Interviewer: A leucine in a loop of our target, citrate lyase acyl carrier protein from Bacillota, meets both chains of an antibody Fv.

The target sequence: MELQDKAQAGTIESSDVRVTVEPADDRQIQVDSTVYAQFGEAIEATIEEVLDQLEVDGIKLYADDHGALDCTIRSRVQTAIFRSVKQSEGLPWGTKL

The starting Fv: VH: QVQLQESGPGLVKPSETLSLTCTVSGFSDSYIEIHWVRQAPGKGLEWLGVIISVGRTHYNTPFTSRLTISVDTSKNQFSLKLSSVTAADTAVYYCARLSYRHDLHWGQGTLVTVSS VL: EIVLTQSPDFQSVTPKEKVTITCRASQSVLFNLHWYQQKPDQSPKLLIKHASTLESGIPSRFSGSGSGTDFTLTINSLEAEDAATYYCQQLFTPPFTFGQGTKLEIK

Predicted structure:
């Protein structure tokens, strides 16, 4: 997948994560988290896995985490990426972006 | 490695509070995400709720008024309390570690029967 | 709340046949769907994570496909030990609901 535009998903509310993505030449990941000391490595690994699953290599990603579940981090990263990617066909993903 | 074990009384009287403990061992990191799931006899799986080790919870909607999930990190114990039980709450109760980042593991389950 | 509807509810199958089970979500879960196998008196066992990733130790005859709202679990050559109940679960947004289950029995 190749990102087209800057896009965002999620919120800065408690138990959520705000994810901002934009096109880049390589994979750049930055995580700020209220629980970084405890969970920072796990959050980064979840993000890397989503990028691998979606085959995304050219991305600048910023995650602003406020104690989100692993599943929430995963879904916000996916949503932000899909919002950045232009899709010319009706996708089975179905999520309003 | 990681082991989860549910414990608690097998029999609870109607209108009382069902109380279960999930003891978790074999962790090497501080991120702990424990889900509670139940299964009534002959029925499907029902997700009840989740807690992460900083104490944040999410409950399934039908249970928001009756369900409390908590953690005692000094004992690596996760607790479930379900108040005002009826026969409909008879089920096998599981605790499970469903986080993808760690080996996924379910406890063995413990049957709780609600009966007079 | 996202409702997962499995099909069929029950299937009687012959060994070595290809078996297909479907899971339809009431709204998109992207790729956030897991498949479990449960045998009587046992805990659920993860087969497929994130729609298509085979869990370590699971036989290669199991595969998963789909995204968005339509997902499929396939058993390419059924073994007798595959008689069980199969559940899908979405992990996209709380509550993390399960499908109603699909029971496979051997003819």
């Amino acid at each position: 997948m190749e990102l087209q535009d800057k896009a965002q998903a999620g919120t800065i509310e408690s138990s959520d994560v705000r994810v901002t993505v934009e096109p880049a030449d390589d994979r750049q990941i930055q995580v700020d988290s209220t629980v970084y000391a405890q969970f920072g490595e796990a959050i980064e690994a979840t993000i890397e896995e989503v990028l691998d699953q979606l085959e995304v290599d050219g991305i600048k990603l910023y995650a602003d985490d406020h104690g989100a579940l692993d599943c929430t981090i995963r879904s916000r990263v996916q949503t932000a990426i899909f919002r950045s990617v232009k899709q010319s066909e009706g996708l089975p993903w179905g999520t309003k972006l | 490695q990681v082991q989860l074990q549910e414990s608690g009384p097998g029999l609870v009287k109607p209108s009382e509070t069902l109380s279960l403990t999930c003891t978790v061992s074999g962790f090497s990191d501080s991120y702990i995400e424990i889900h509670w799931v139940r299964q009534a006899p002959g029925k499907g799986l029902e997700w009840l709720g989740v807690i992460i080790s900083v104490g944040r919870t999410h409950y399934n909607t039908p249970f928001t008024s009756r369900l409390t999930i908590s953690v005692d990190t000094s004992k690596n114990q996760f607790s479930l309390k379900l108040s005002s039980v009826t026969a409909a709450d008879t089920a096998v109760y599981y605790c499970a570690r469903l986080s993808y980042r760690h080996d996924l593991h379910w406890g063995q389950g413990t049957l709780v029967t609600v009966s007079s | 709340e996202i409702v997962l509807t499995q099909s069929p509810d029950f299937q009687s199958v012959t060994p070595k046949e290809k078996v297909t089970i479907t899971c339809r979500a009431s709204q998109s879960v992207l790729f956030n769907l897991h498949w479990y196998q449960q045998k009587p008196d046992q805990s659920p066992k993860l087969l497929i994570k994130h729609a298509s990733t085979l869990e370590s130790g699971i036989p290669s005859r199991f595969s998963g496909s789909g995204s968005g709202t339509d997902f499929t679990l396939t058993i390419n050559s059924l073994e007798a030990e595959d008689a069980a109940t199969y559940y899908c679960q979405q992990l996209f947004t709380p509550p993390f609901t399960f499908g109603q289950g699909t029971k496979l029995e051997i003819k």

How should we read the comparisons?

Designer: Every structure and outcome here is a computed prediction, and none is measured in a laboratory. H: and L: mark the antibody's heavy and light chains, each numbered sequentially, while target residues have no prefix.

Interviewer: What happens with aspartate in place of H:Arg56 and arginine in place of L:Ser28?

Designer: Predicted binding is about the same, so the start remains the working design. H:Asp56 still hydrogen-bonds to Ser14 and trades a bond to the His66 backbone for one to Ser15. Where the serine only grazes Thr95, L:Arg28 bonds to the Gln87 and Glu89 backbones and lies against the target's Gly90 and Leu91. These extra contacts bring no net benefit.

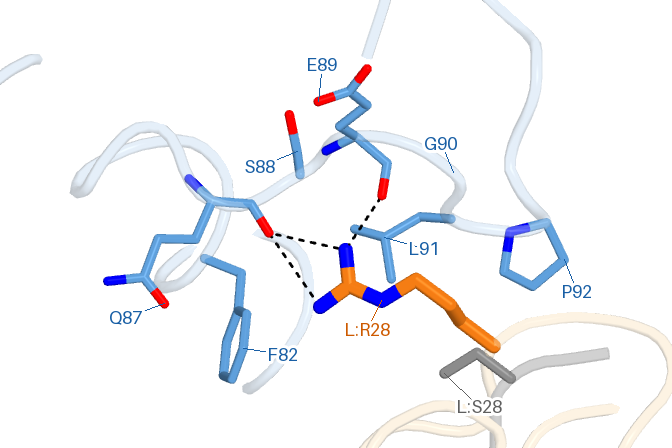
Arginine (orange) in place of L:Ser28 (gray), with target residues including Gln87, Glu89, Gly90 and Leu91 in blue. These views use one predicted model apiece and draw its polar contacts as dashes; the text follows the consensus of the predictions, so the two can differ.

Interviewer: And leucine in place of H:Ile52, with isoleucine in place of H:Arg56?

Designer: The modelled interface improves greatly, and this becomes the working design. Both positions lie in CDR-H2. H:Ile52 merely brushes Gly67 and Leu69, whereas leucine settles against Phe39 and Leu69. H:Ile56 gives up the arginine's hydrogen bonds and rests on Gly67. Closer nonpolar packing probably suits this patch, though neither substitution can be credited alone.

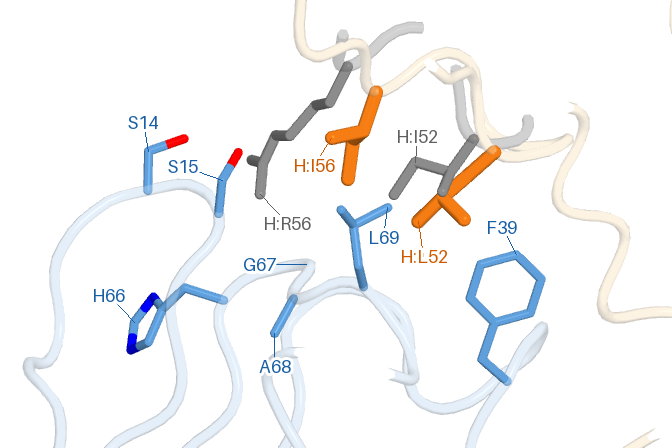
Leucine in place of H:Ile52 and isoleucine in place of H:Arg56, near Phe39, Gly67 and Leu69.

Interviewer: What about asparagine in place of H:Glu33 and tryptophan in place of H:Arg101?

Designer: That variant is expected to be a far weaker binder. In the working design, the glutamate lightly touches Leu69 and Asp70, and the CDR-H3 arginine leans on Ala42. The variant cannot be placed reliably on the target, so its contacts offer no explanation.

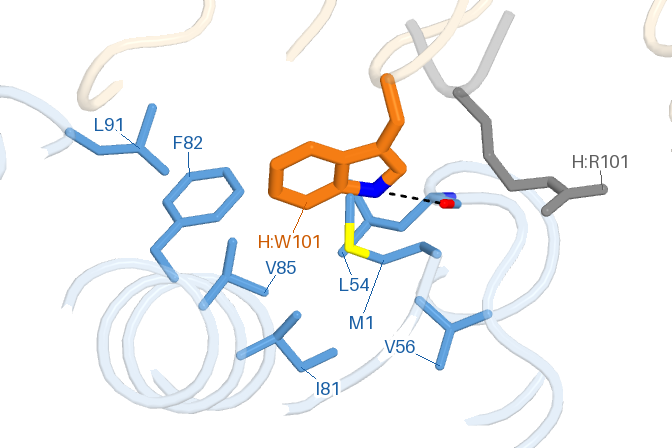
Tryptophan in place of H:Arg101, with the earlier binder overlaid and Leu54, Ile81 and Phe82 drawn.

Interviewer: How does glutamine in place of H:Val54 fare alongside methionine in place of L:Pro94?

Designer: The pair is predicted to weaken binding sharply. Valine sits against Gln38 and Phe39, while glutamine finds no lasting partner. Methionine packs against Leu69, which proline only skims, but the antibody shifts. Despite new bonds to Asp70 and Arg74 elsewhere, H:Ser30 and H:Tyr31 lose their hydrogen bonds to the target backbone. Losing nonpolar cover on Phe39 may contribute.

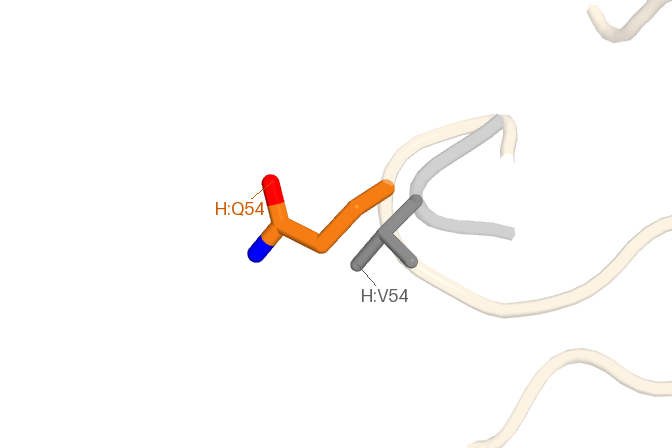
Glutamine in place of H:Val54, with the earlier binder overlaid and no target residue close enough to draw.

Interviewer: Suppose we put tyrosine in place of H:Glu33 and alanine in place of H:Ser99?

Designer: The modelled interface deteriorates badly. Tyrosine engages Leu69 and Asp70 more fully than glutamate, hydrogen-bonding to the latter, and position H:99 hardly reaches Asp70 either way. However, H:Ser30 loses its bond to Gln38 and H:Arg101 leaves Ala42. The bulky ring may gain its contacts at its neighbours' expense.

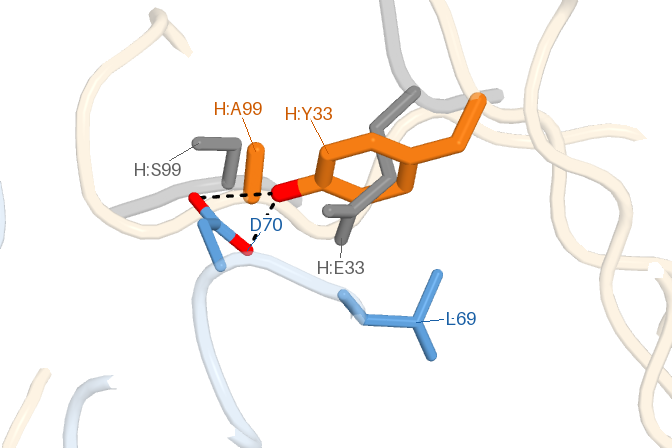
Tyrosine in place of H:Glu33 and alanine in place of H:Ser99, beside Leu69 and Asp70.

Interviewer: What comes of tyrosine in place of H:His58 and proline in place of H:Arg101?

Designer: This is expected to be a much weaker binder. Tyrosine keeps the histidine's contact with Leu69 and adds a bond to the Ser15 backbone. Proline lacks the arginine's hold on Ala42, the pose moves, and H:Tyr100 comes away from Arg74. Proline restricts the backbone, which at this position might distort CDR-H3.

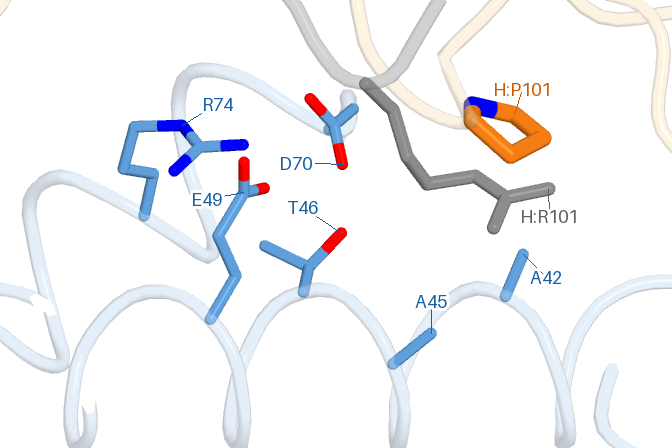
Proline in place of H:Arg101, shown with Ala42, Thr46 and Arg74.

Interviewer: And methionine in place of H:Tyr31, with asparagine in place of L:Phe92?

Designer: Together they are predicted to weaken binding greatly. The CDR-H1 tyrosine lies against Phe39, Ala42 and Asp70 and bonds to the Asp70 backbone, but methionine retains only Phe39. Asparagine bonds to Ser75 without the phenylalanine's packing. Contacts also rearrange elsewhere, and the loss of either aromatic ring could be responsible.

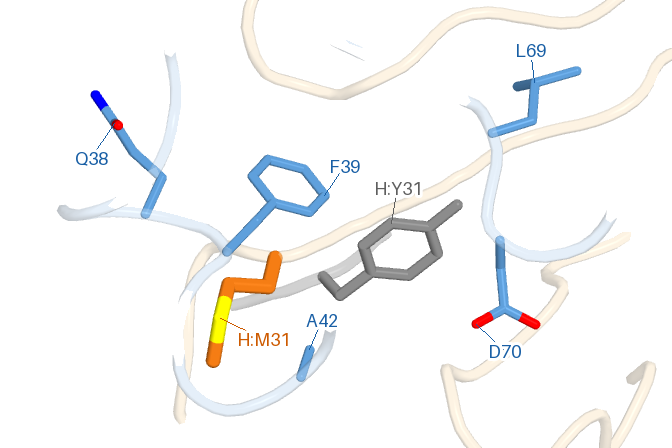
Methionine in place of H:Tyr31, near Phe39, Ala42 and Asp70.

Interviewer: What about aspartate in place of H:Ser30 and phenylalanine in place of H:Tyr31?

Designer: The modelled interface deteriorates. Neither new residue keeps a steady contact, so the bonds to the Gln38 and Asp70 backbones disappear. H:Ile32 takes over packing against Phe39 and Ala42, perhaps cushioning the loss. Phenylalanine lacks only tyrosine's hydroxyl, but the new charge next door prevents us from blaming that alone.

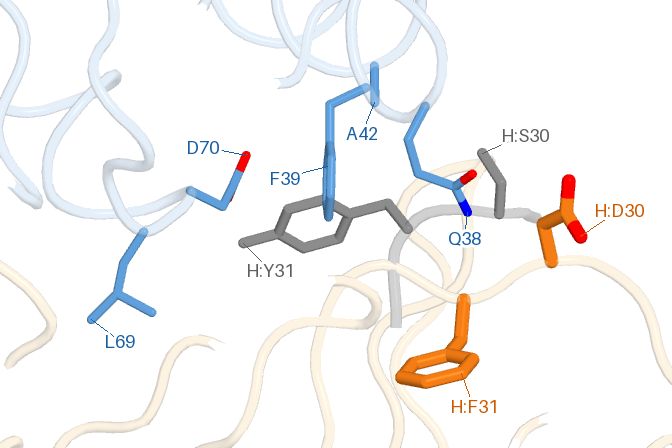
Aspartate in place of H:Ser30 and phenylalanine in place of H:Tyr31, with Gln38, Phe39 and Asp70.

Interviewer: How about aspartate in place of H:Val50 and glutamate in place of L:Phe92?

Designer: The result is expected to be a far weaker binder. In the working design, valine touches Leu69, while phenylalanine rests on Ser75 and bonds to it through its own backbone. The variant has no trustworthy pose. Burying a carboxylate beside a leucine is generally costly, but here that explanation is conjecture.

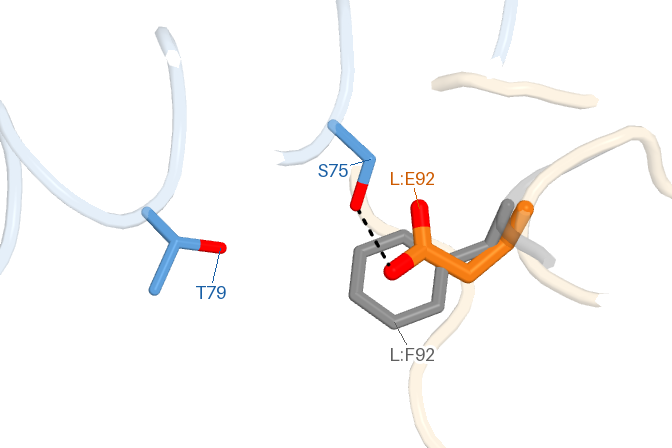
Glutamate in place of L:Phe92, shown with Ser75 and Thr79.

Interviewer: What follows from tryptophan in place of H:Tyr31 and glutamine in place of H:Arg101?

Designer: The modelled interface deteriorates severely. Glutamine preserves the packing on Ala42 and adds bonds to its backbone and to Thr46. Tryptophan still covers Phe39 and Asp70, but loses Ala42 and the Asp70 backbone bond, while H:Leu52 parts from Phe39. The larger ring may fit this space poorly.

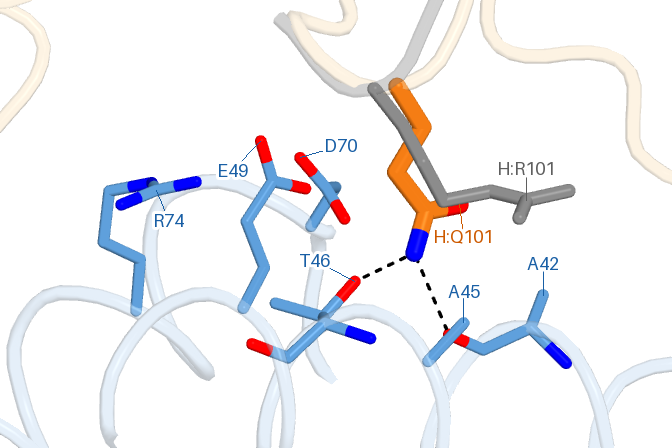
Glutamine in place of H:Arg101, near Ala42, Ala45 and Thr46.

Interviewer: And valine in place of H:Ile56, with proline in place of H:Tyr100?

Designer: This is predicted to strengthen binding, and both substitutions enter the working design. Valine only brushes Ser15 and Gly67, where isoleucine packs against Gly67. Proline touches Arg74 as tyrosine does, and L:Phe31 gains contact with Gln78. These modest differences do not clearly explain the gain.

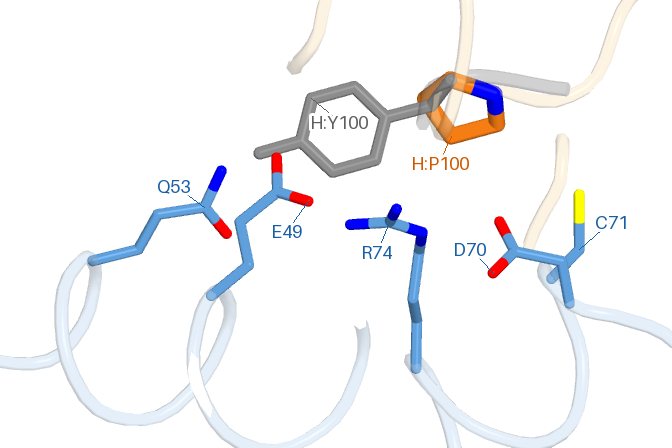
Proline in place of H:Tyr100, shown with Glu49, Asp70 and Arg74.

Interviewer: What about tyrosine in place of H:Pro100 and methionine in place of L:Leu91?

Designer: The modelled interface improves, making this the working design. Proline packs against Arg74, whereas the returning tyrosine lies along Ala42, Ala45 and Asp70 and bonds to Arg74 through its own backbone. Methionine in CDR-L3 touches Cys71, as leucine does. Packing on Gly67, Arg74 and Trp93 is gained elsewhere, while H:Glu33, H:Ser99 and H:Arg101 lose hydrogen bonds. Flexible methionine may let the loops settle differently, so the value of tyrosine here probably depends on its surroundings.

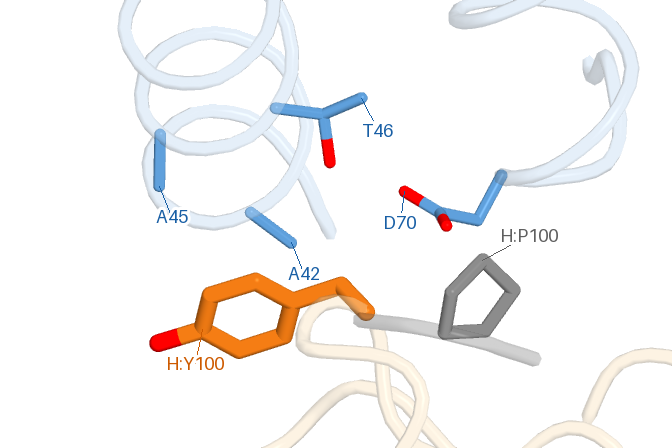
Tyrosine in place of H:Pro100, with the earlier binder overlaid and Ala42, Ala45 and Asp70 drawn.

Interviewer: How does leucine in place of H:Tyr31 do with threonine in place of H:Ser53?

Designer: It is expected to be a much weaker binder. Threonine, like serine, scarcely reaches Phe39. Leucine keeps Phe39 but loses the tyrosine's contacts with Ala42 and Asp70. H:Ser30, H:Leu52 and H:Val56 also lose contacts, which gains at H:Glu33 and H:Arg101 apparently cannot offset.

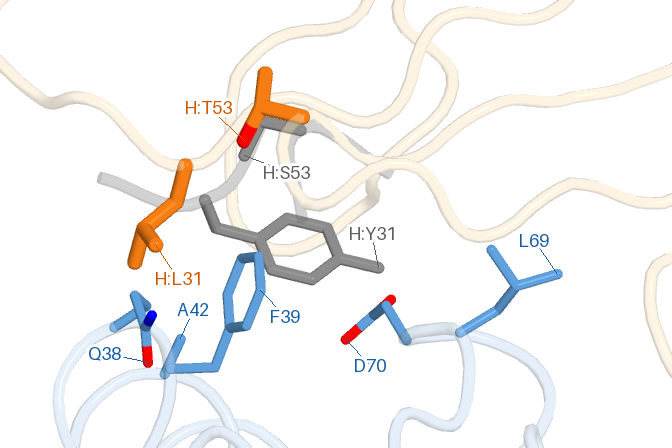
Leucine in place of H:Tyr31 and threonine in place of H:Ser53, near Phe39, Ala42 and Asp70.

Interviewer: Suppose we have valine in place of H:Ser30 and aspartate in place of L:Pro94?

Designer: That is predicted to weaken binding substantially. Valine touches Gln38 but cannot reproduce the serine's hydrogen bond to its backbone. Aspartate finds no stable partner where proline skims Leu69 and Thr72. Either the missing bond or an unpaired charge near Leu69 could account for it.

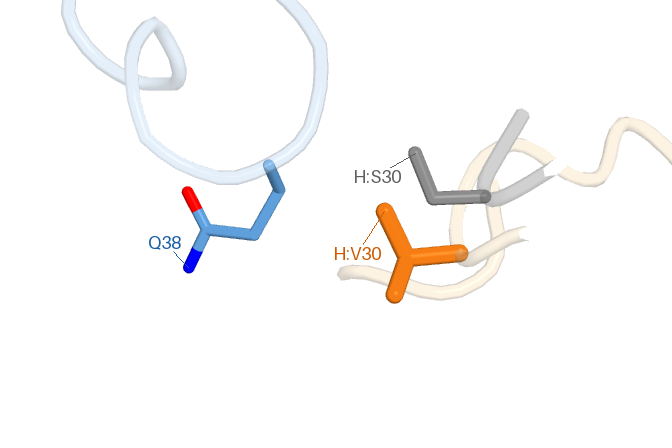
Valine in place of H:Ser30, beside Gln38.

Interviewer: And threonine in place of L:Ser28, with arginine in place of L:Asn32?

Designer: The modelled interface deteriorates sharply. In the working design's CDR-L1, the serine has no regular target contact, while the asparagine hydrogen-bonds to Gln78. A long, charged arginine may not fit there, but the variant's placement is too uncertain to confirm it.

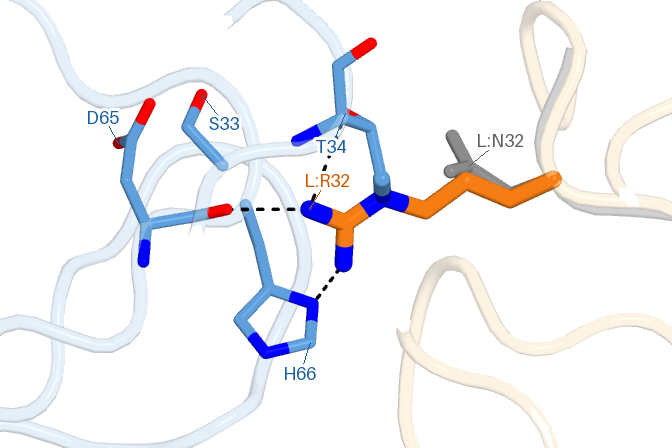
Arginine in place of L:Asn32, with the earlier binder overlaid and the target's Ser33, Thr34, Asp65 and His66 drawn.

Interviewer: Which design comes out best overall?

Designer: The one with leucine in place of H:Ile52, valine in place of H:Arg56 and methionine in place of L:Leu91. It is expected to be a far stronger binder than the start, and its interface is modelled with confidence.

Its sequence: VH: QVQLQESGPGLVKPSETLSLTCTVSGFSDSYIEIHWVRQAPGKGLEWLGVILSVGVTHYNTPFTSRLTISVDTSKNQFSLKLSSVTAADTAVYYCARLSYRHDLHWGQGTLVTVSS VL: EIVLTQSPDFQSVTPKEKVTITCRASQSVLFNLHWYQQKPDQSPKLLIKHASTLESGIPSRFSGSGSGTDFTLTINSLEAEDAATYYCQQMFTPPFTFGQGTKLEIK

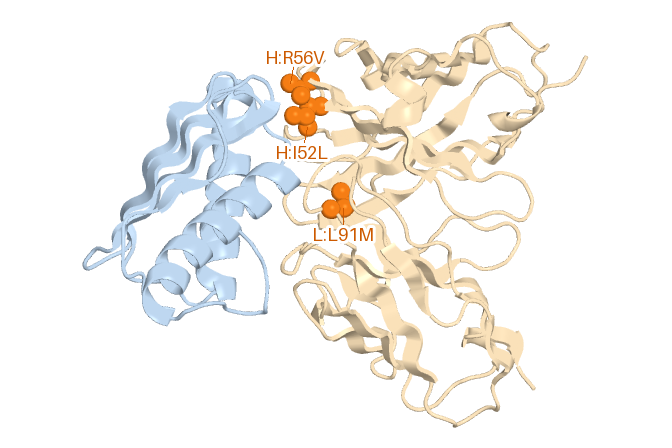
The whole final complex, with the target pale blue, the binder pale orange and side chains that differ from the start as orange spheres.

Interviewer: So what does this target want from a binder?

Designer: The predictions favor nonpolar cover over Phe39 and Leu69. H:Leu52 bridges them, H:Val54 meets Phe39, and H:Val50, H:His58 and L:Phe96 gather around Leu69. Nearby, they favor a compact nonpolar residue at H:56 over Gly67, and methionine at L:91 against Cys71 in combination with H:Tyr100.

They also favor keeping H:Ser30 and H:Tyr31, which bond to the Gln38 and Asp70 backbones. Every replacement of that tyrosine loses its bond and fares worse, though always alongside another substitution. On the light chain, the best model keeps L:Asn32 bonded to Gln78, L:Phe92 on Ser75, and the hydrophobic L:Leu30 and L:Phe31, which no variant alters, against Phe82 and Trp93.

With the same caution about paired substitutions, the predictions argue against replacing H:Glu33 or H:Arg101, making H:Val54 polar, or adding charge at H:50, L:32, L:92 or L:94. They favor preserving the fit across the whole site over gaining a hydrogen bond at one spot.